# Antibody Fv variants against an ArsR family regulator

The target is an ArsR family transcriptional regulator from Euryarchaeota.

Target sequence: MYQRILKLLENEESPLSAETISEKTKESLMKTKSLLLRLQEEGKVESTKKDDIIVWQIKKKDDVEKKFEKMGR

Starting Fv, numbered sequentially along each chain: VH: EVQLVESGGGLVQPGRSLRLSCTASGFTFSNSLMSWVRQAPGKGLEWVAEIETWYDINHTEYAESVKGRFTISRDDSKSIVYLQMNSLRTEDTALYYCTRTTDVMDPELQTFSFFMDVWGKGTTVTVSS VL: DIQMTQSPSSVSASVGDRVTITCRASQSILSAVNWYQQKPGKAPKLLIYAASNLQSGVPSRFSGSGSGTDFTLTISSLQPEDFASYFCQQSQSRPLTFGGGTKVEME

Predicted starting complex, target first:
Amino acid sequence: MYQRILKLLENEESPLSAETISEKTKESLMKTKSLLLRLQEEGKVESTKKDDIIVWQIKKKDDVEKKFEKMGR
Amino acid sequence: EVQLVESGGGLVQPGRSLRLSCTASGFTFSNSLMSWVRQAPGKGLEWVAEIETWYDINHTEYAESVKGRFTISRDDSKSIVYLQMNSLRTEDTALYYCTRTTDVMDPELQTFSFFMDVWGKGTTVTVSS
Amino acid sequence: DIQMTQSPSSVSASVGDRVTITCRASQSILSAVNWYQQKPGKAPKLLIYAASNLQSGVPSRFSGSGSGTDFTLTISSLQPEDFASYFCQQSQSRPLTFGGGTKVEME
């Protein structure tokens, strides 16, 4: 189940609400929200507030982290 | 080779209980979505129950006709799925198949498709006086 | 619950015939339909998933089409091994439901 959430968010360029994720993955909203919180705790997704709606996306590495990865660290 | 082998079927009287087992081999069982599907004699197919584990929690769903009477469970260390069938009725008489459900995403539509790509041979349950 | 109405319930055909089987969903299921083949005394075997995708190892004479509520399985040139029962199944929402089946038999 949580792999389906990650596949969806990786494929989508725009952040998605939990309601949209629930609909597209065909899982209940309660289970979807629970998984998103677990994925956020693992550092795999992040949430932001947009127009009073919480939206979710893949957590992007900052420019410093990307630079270290290119150097092989 | 991917394989599902059901066992535990038999003849029982109405109101009694039976436990079916499904032993899986040839694939990574621990994150698989497993299901039971039944087929009454000369009839079509009926989805019965499913189980999927994520973050060490089993998530289950049941057909309304069996809810409260049947319990699906799994033992990942043994790669076995169970179906505990309580308060059996004559209409539960069927060949019970164990199935693996696989999913794919259509990246254009952003929808998931679920399909039963592996089936066992089934185990027969007969509920009769 | 989503009802799957499959037709015809049976068809008599000869080797080489084009056979068409249809399913109607009681509400839109987009492309969330699968097709299974079942021979007597055997377990079902997946043929088509997501309306039109051919499962690995399934001959190309099988094809699926449709979206929304109306779906079709086509066998372009029936072979002796294709005499069997065929079932559609919706995977859009739980409970998962199957069509009543179509028996393809030799005339």

All structures and binding outcomes are computed predictions, not measurements.

## 1. Heavy Trp54 to Asp and Tyr55 to Ser

Heavy Trp54 rests against target Met1, Lys31 and Leu35, while heavy Tyr55 contacts target Tyr2, Leu35 and Arg38 and hydrogen-bonds to Glu42. Replacing them with Asp and Ser is a neutral change for predicted binding. The Fv docks differently, with Asp54 hydrogen-bonded to target Ser22 and Ser55 against target Glu23, which may offset the lost aromatic contacts. The starting design remains the current lead.

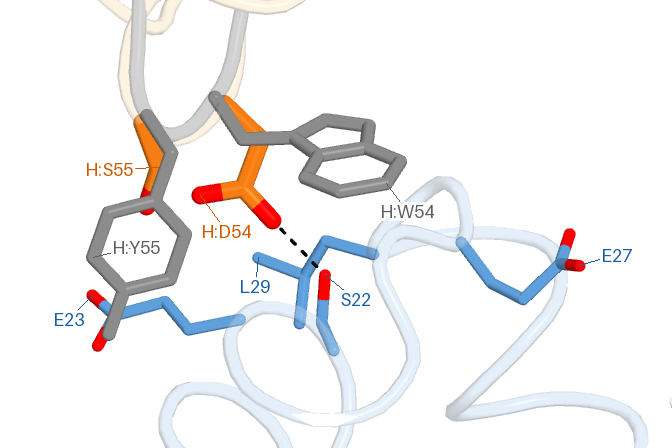
Heavy Trp54 to Asp and Tyr55 to Ser in the mutant's pose, with old side chains gray, new ones orange, and target Ser22, Glu23, Glu27 and Leu29 blue. In every panel, a dashed line is a polar contact in that particular model; the description keeps to bonds found in a majority of the models.

## 2. Heavy Glu52 to Tyr and His59 to Arg

Heavy Glu52 hydrogen-bonds to the target's Met1 backbone and forms a salt bridge with its Arg4; heavy His59 touches target Lys31. The mutant is predicted to bind far less strongly than the current lead. No reliable pose emerges. Removing an acid and adding a base plausibly suits this basic patch poorly.

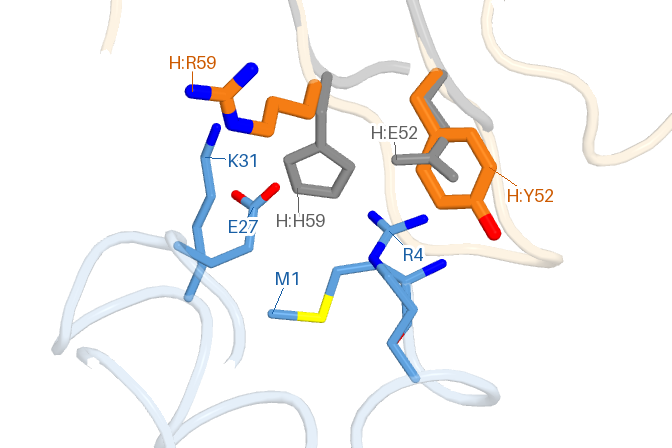
Heavy Glu52 to Tyr and His59 to Arg, overlaid near target Met1, Arg4, Glu27 and Lys31.

## 3. Heavy Glu52 to Gln and Pro107 to Leu

Heavy Glu52 pairs with target Arg4, whereas heavy Pro107 only grazes target Asn11. With both edits, modelled binding drops sharply. The Fv's placement is uncertain. Neutral Gln cannot keep the salt bridge, but losing proline could also reshape CDR-H3.

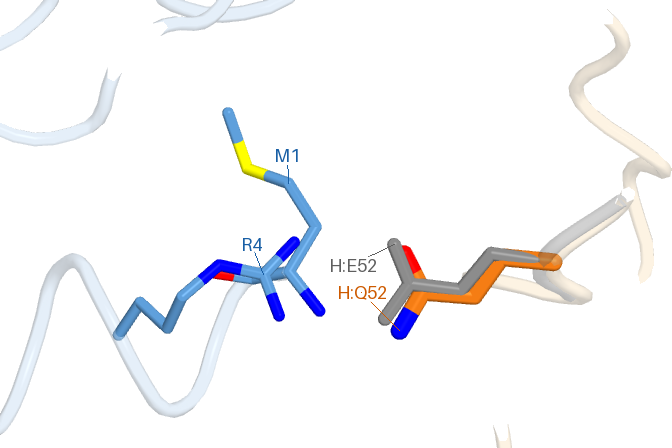
Heavy Glu52 to Gln, overlaid near target Met1 and Arg4.

## 4. Heavy Trp54 to Asp

This edit alone removes the ring covering target Met1, Lys31 and Leu35. It would seem to leave predicted affinity lower. No dependable pose results, so lost nonpolar contact is only a possible cause.

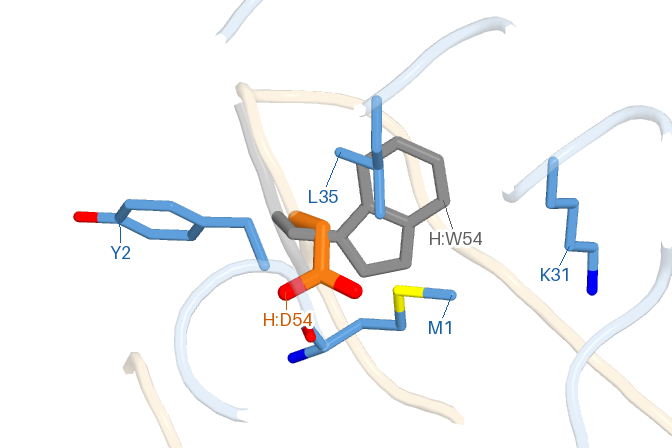
Heavy Trp54 to Asp, overlaid near target Met1, Tyr2, Lys31 and Leu35.

## 5. Heavy Phe114 to Asp

Heavy Phe114 lies against target Arg4 and Lys26. Introduced here, Asp is neutral for predicted binding and is not kept. It scarcely reaches Arg4, and the heavy Glu52 salt bridge and heavy Tyr55 hydrogen bond disappear. New hydrogen bonds from heavy Asp103 to target Lys7 and heavy Gln110 to target Lys24 may compensate.

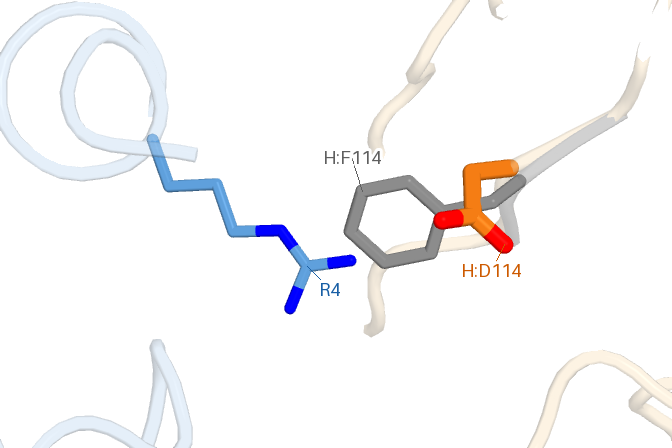
Heavy Phe114 to Asp beside target Arg4, in the mutant's pose.

## 6. Heavy Phe112 to Gly and Phe114 to Lys

Together these heavy-chain rings cover target Arg4, Lys7, Thr25 and Lys26. The mutant is expected to bind much more weakly than the current lead. Its pose is unresolved. Gly probably sacrifices packing and loosens the loop, while Lys adds positive charge beside basic target residues.

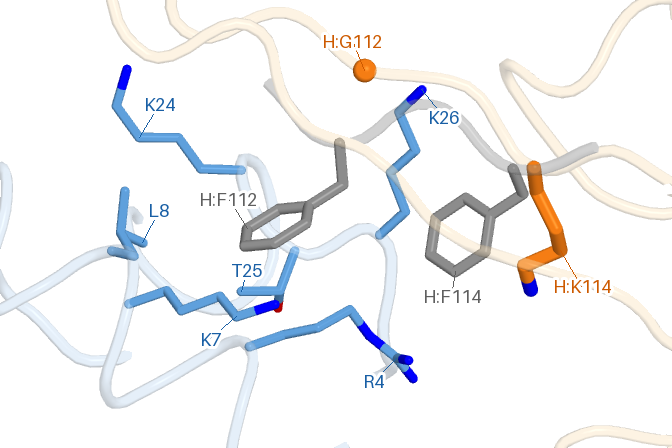
Heavy Phe112 to Gly and Phe114 to Lys, overlaid near target Arg4, Lys7, Thr25 and Lys26.

## 7. Light Ala32 to Leu

Light Ala32, in CDR-L1, makes marginal contact with target Lys26. With Leu, modelled binding rises, and the mutant becomes the current lead. Leu32 is also peripheral, but light Gln92 gains a backbone hydrogen bond to target Lys26 as heavy Phe112 loses one. The benefit may be indirect; the contacts do not clearly explain it.

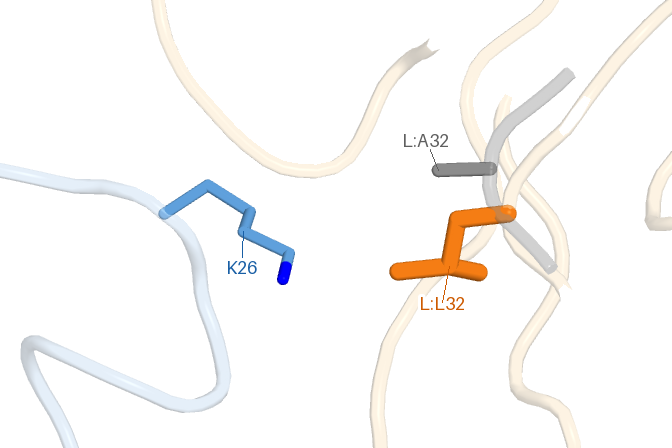
Light Ala32 to Leu beside target Lys26.

## 8. Heavy Tyr55 to Glu and light Arg94 to Ile

Heavy Tyr55 lies along the target helix bearing Leu35, Arg38 and Glu42. Light Arg94 bonds to the target's Lys26 backbone and pairs with its Glu27. The edits appear to leave predicted affinity far lower. No trustworthy pose remains. Glu55 might repel target Glu42, and Ile cannot make arginine's polar contacts.

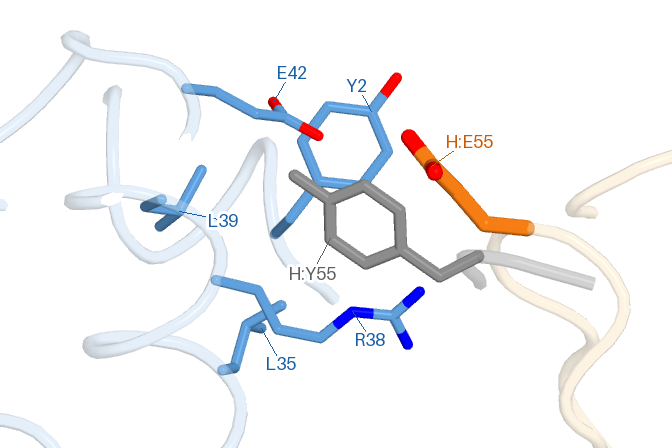
Heavy Tyr55 to Glu, overlaid near target Tyr2, Leu35, Arg38 and Glu42.

## 9. Heavy Glu52 to Tyr

Heavy Glu52, the partner of target Met1 and Arg4, now changes alone. Tyr is a major setback for predicted binding. Although the pose is undetermined, this isolates position 52 and suggests that a bulky neutral ring cannot replace the carboxylate.

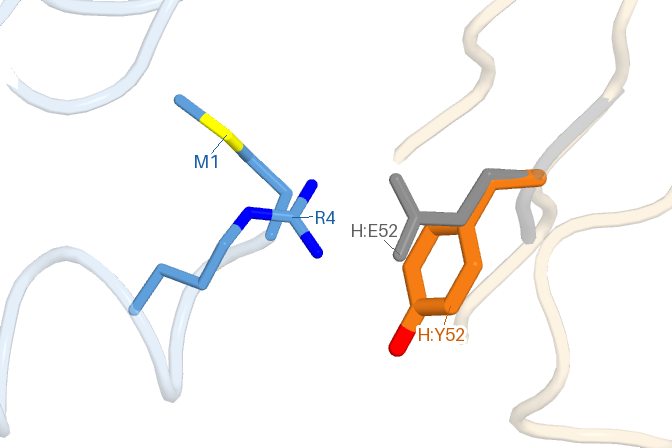
Heavy Glu52 to Tyr, overlaid near target Met1 and Arg4.

## 10. Heavy Glu52 to Arg and Phe114 to Leu

Both original residues meet target Arg4, one through charge and the other through packing. The mutant's computed binding is far weaker than the current lead's. It has no well-defined pose. Arg52 would likely repel target Arg4, though the smaller Leu114 may contribute.

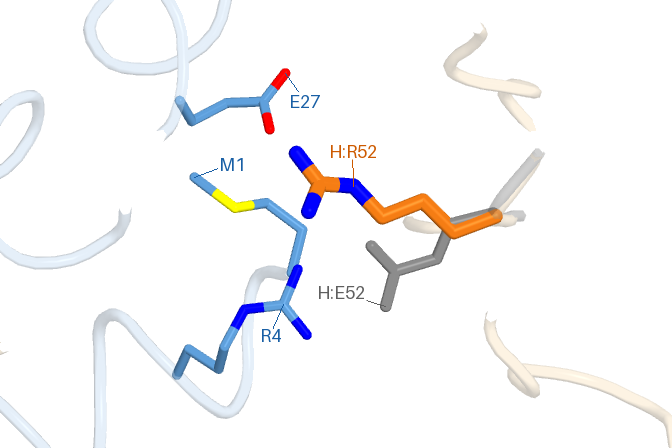
Heavy Glu52 to Arg, overlaid near target Met1, Arg4 and Glu27.

## 11. Heavy Glu52 to Asp and Thr111 to Ser

Heavy Glu52 bridges target Met1 and Arg4, and heavy Thr111 hydrogen-bonds to the target's Lys24 backbone. With these conservative edits, modelled binding falls steeply. New contacts cannot be assigned reliably. Asp may be too short to reach both partners, but an effect of Ser111 cannot be excluded.

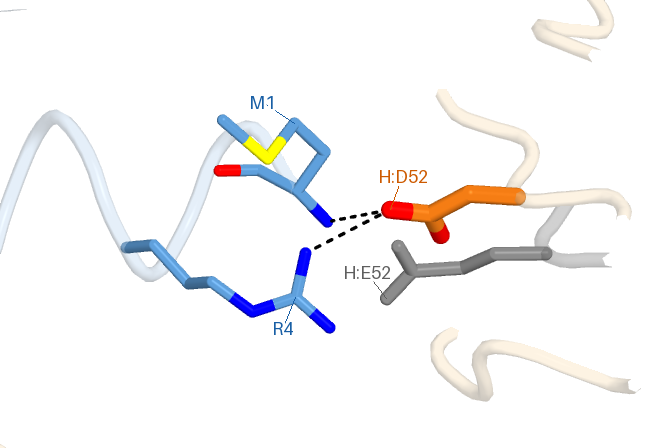
Heavy Glu52 to Asp beside target Met1 and Arg4.

## 12. Heavy Trp54 to Asp and Met105 to Tyr

Heavy Trp54 covers target Met1, Lys31 and Leu35, while heavy Met105 sits on target Lys7, Leu8 and Asn11. The pair would seem to leave predicted affinity higher, and both edits join the current lead.

Asp54 hydrogen-bonds to the backbone of target Met1 and Tyr2, a plausible site for an acid at the chain's amino end. Tyr105 keeps methionine's helix contacts and adds a hydrogen bond to target Glu12. Asp54 alone is unfavorable in mutant 4, so its value may depend on context; Tyr105 is not tested separately.

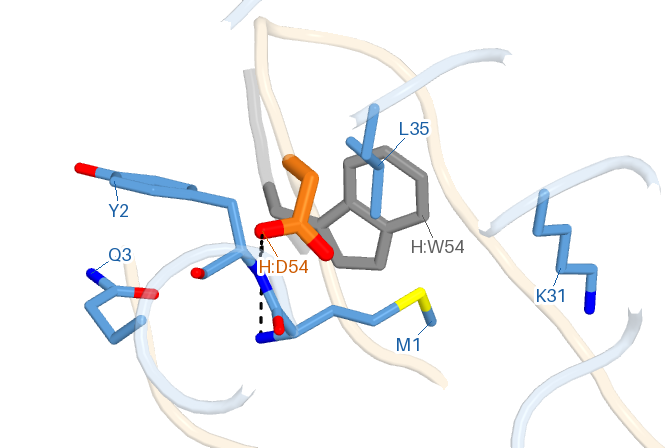
Heavy Trp54 to Asp among target Met1, Tyr2, Gln3, Lys31 and Leu35.

## 13. Heavy Asn31 to Asp and Asn58 to Ile

Heavy Asn31 brushes target Gln3, and heavy Asn58 has no persistent target contact. Introduced together, the edits improve predicted binding and are carried forward.

Asp31 has no stable target partner, while Ile58 makes a backbone hydrogen bond to target Lys31. Heavy Asp56 now pairs with target Arg38, and heavy Ile57 settles against target Lys31 and Ser34. Heavy His59 and Glu61 release target Lys31, and light Arg94 loses its salt bridge. A reseated CDR-H2 may explain the gain, though neither edit is isolated.

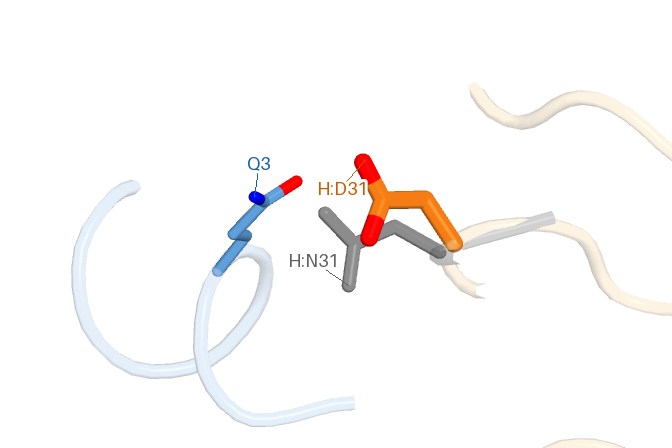
Heavy Asn31 to Asp near target Gln3.

## 14. Heavy Tyr105 to Asn and Phe114 to Leu

Heavy Tyr105 spans target Lys7, Leu8, Asn11 and Glu12; heavy Phe114 contacts target Arg4 and Lys26. The mutant is predicted to bind far less strongly than the current lead. Its docking is uncertain, and the smaller side chains probably cover too little of these surfaces.

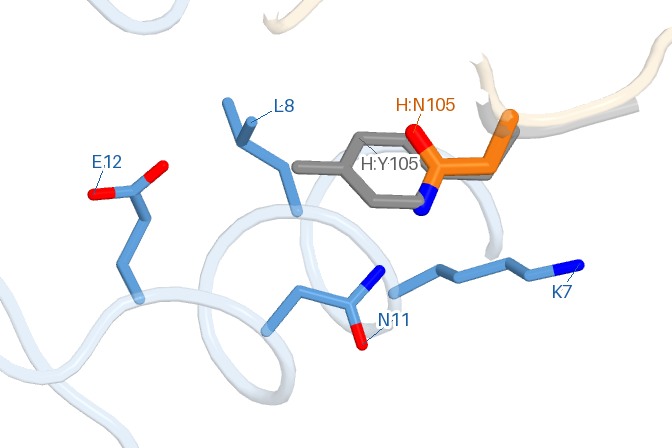
Heavy Tyr105 to Asn beside target Lys7, Leu8, Asn11 and Glu12.

## 15. Heavy Phe114 to Glu

An acid replaces the ring lying against target Arg4 and Lys26. Modelled binding drops sharply. Glu114 forms a salt bridge with target Arg4 while heavy Glu52 loses its own, and heavy Ile57 and Ile58 lose contacts with target Ser34 and Lys31, respectively. New polar contacts elsewhere apparently fail to compensate. Mutant 5 tolerates Asp here despite losing the same bridge, so the extra length or the altered CDR-H2 may matter.

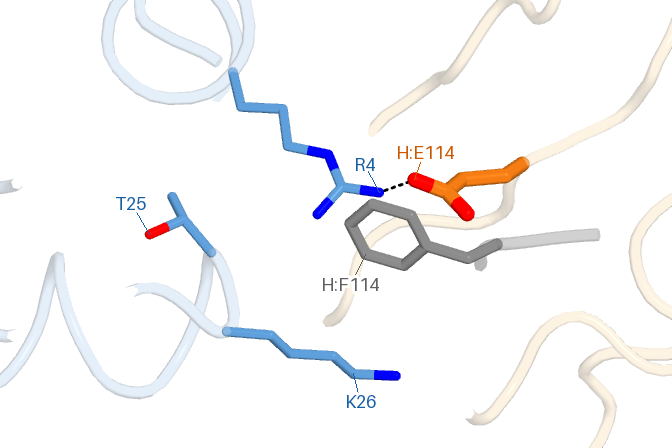
Heavy Phe114 to Glu beside target Arg4, Thr25 and Lys26.

## 16. Heavy Glu52 to Ile and Gln110 to Val

Heavy Glu52 holds target Met1 and Arg4, and heavy Gln110 hydrogen-bonds to target Glu12 and Lys24. These edits seem to leave computed affinity much lower. No convincing pose is found, plausibly because neither new side chain can hydrogen-bond or pair with a charge.

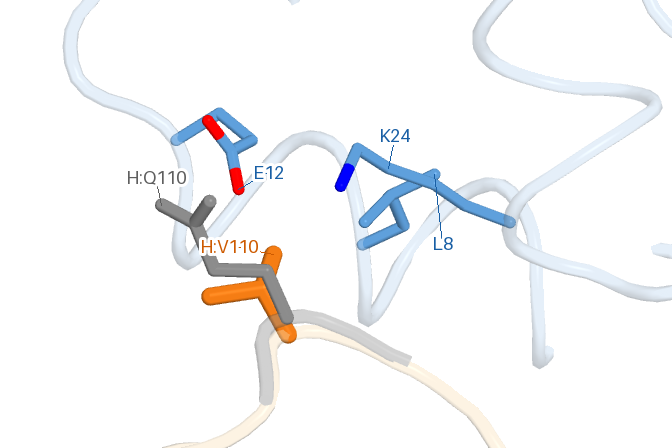
Heavy Gln110 to Val beside target Leu8, Glu12 and Lys24.

## 17. Heavy Ile57 to Thr

Heavy Ile57 nestles against target Lys31, Ser34 and Leu35. Introduced here, Thr is a setback for predicted binding and is not kept. It retains the Lys31 and Leu35 contacts but loses Ser34, suggesting that the larger nonpolar side chain fits this helix better.

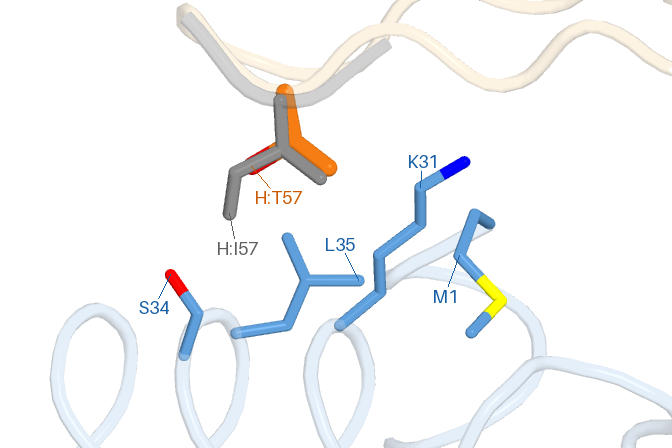
Heavy Ile57 to Thr beside target Met1, Lys31, Ser34 and Leu35.

## Final design and target preferences

Mutant 13 is the overall best, with far stronger predicted binding than the start and a confidently modelled interface. It carries light Leu32 and heavy Asp31, Asp54, Ile58 and Tyr105.

Final sequence: VH: EVQLVESGGGLVQPGRSLRLSCTASGFTFSDSLMSWVRQAPGKGLEWVAEIETDYDIIHTEYAESVKGRFTISRDDSKSIVYLQMNSLRTEDTALYYCTRTTDVYDPELQTFSFFMDVWGKGTTVTVSS VL: DIQMTQSPSSVSASVGDRVTITCRASQSILSLVNWYQQKPGKAPKLLIYAASNLQSGVPSRFSGSGSGTDFTLTISSLQPEDFASYFCQQSQSRPLTFGGGTKVEME

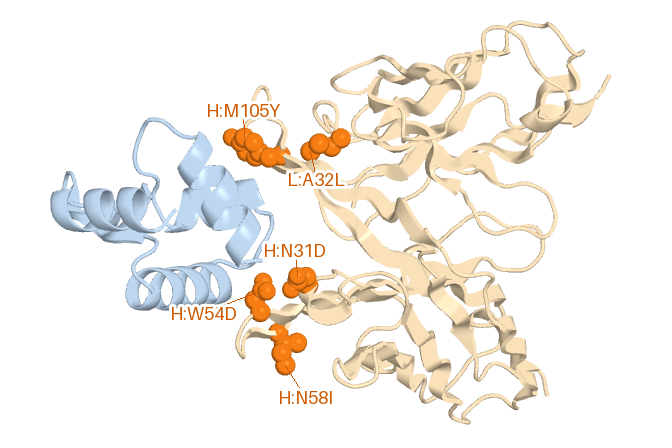
The final complex, with the target pale blue, the binder pale orange and side chains that differ from the start as orange spheres.

The predictions favor Glu at heavy 52, reaching both target Arg4 and the Met1 backbone, with heavy Asp103 also pairing with Arg4. They favor aromatic rings at heavy 105, 112 and 114 across the target's first helix and the region around its Lys26, although that evidence comes mostly from paired edits. Along the target helix from Lys31 to Glu42, the preferred arrangement uses heavy Tyr55, acidic Asp56 and nonpolar Ile57. Hydrogen bonds from heavy Gln110 and Thr111 and light Gln92 and Arg94 complete the interface, and Leu is preferred to Ala at light 32.

The predictions argue against replacing heavy Glu52, shrinking the CDR-H3 rings in pairs, or placing Glu at heavy 114 or Thr at heavy 57. Heavy Asp54 is favored only alongside other edits. A new salt bridge is no assurance of better predicted binding when existing contacts are lost with it.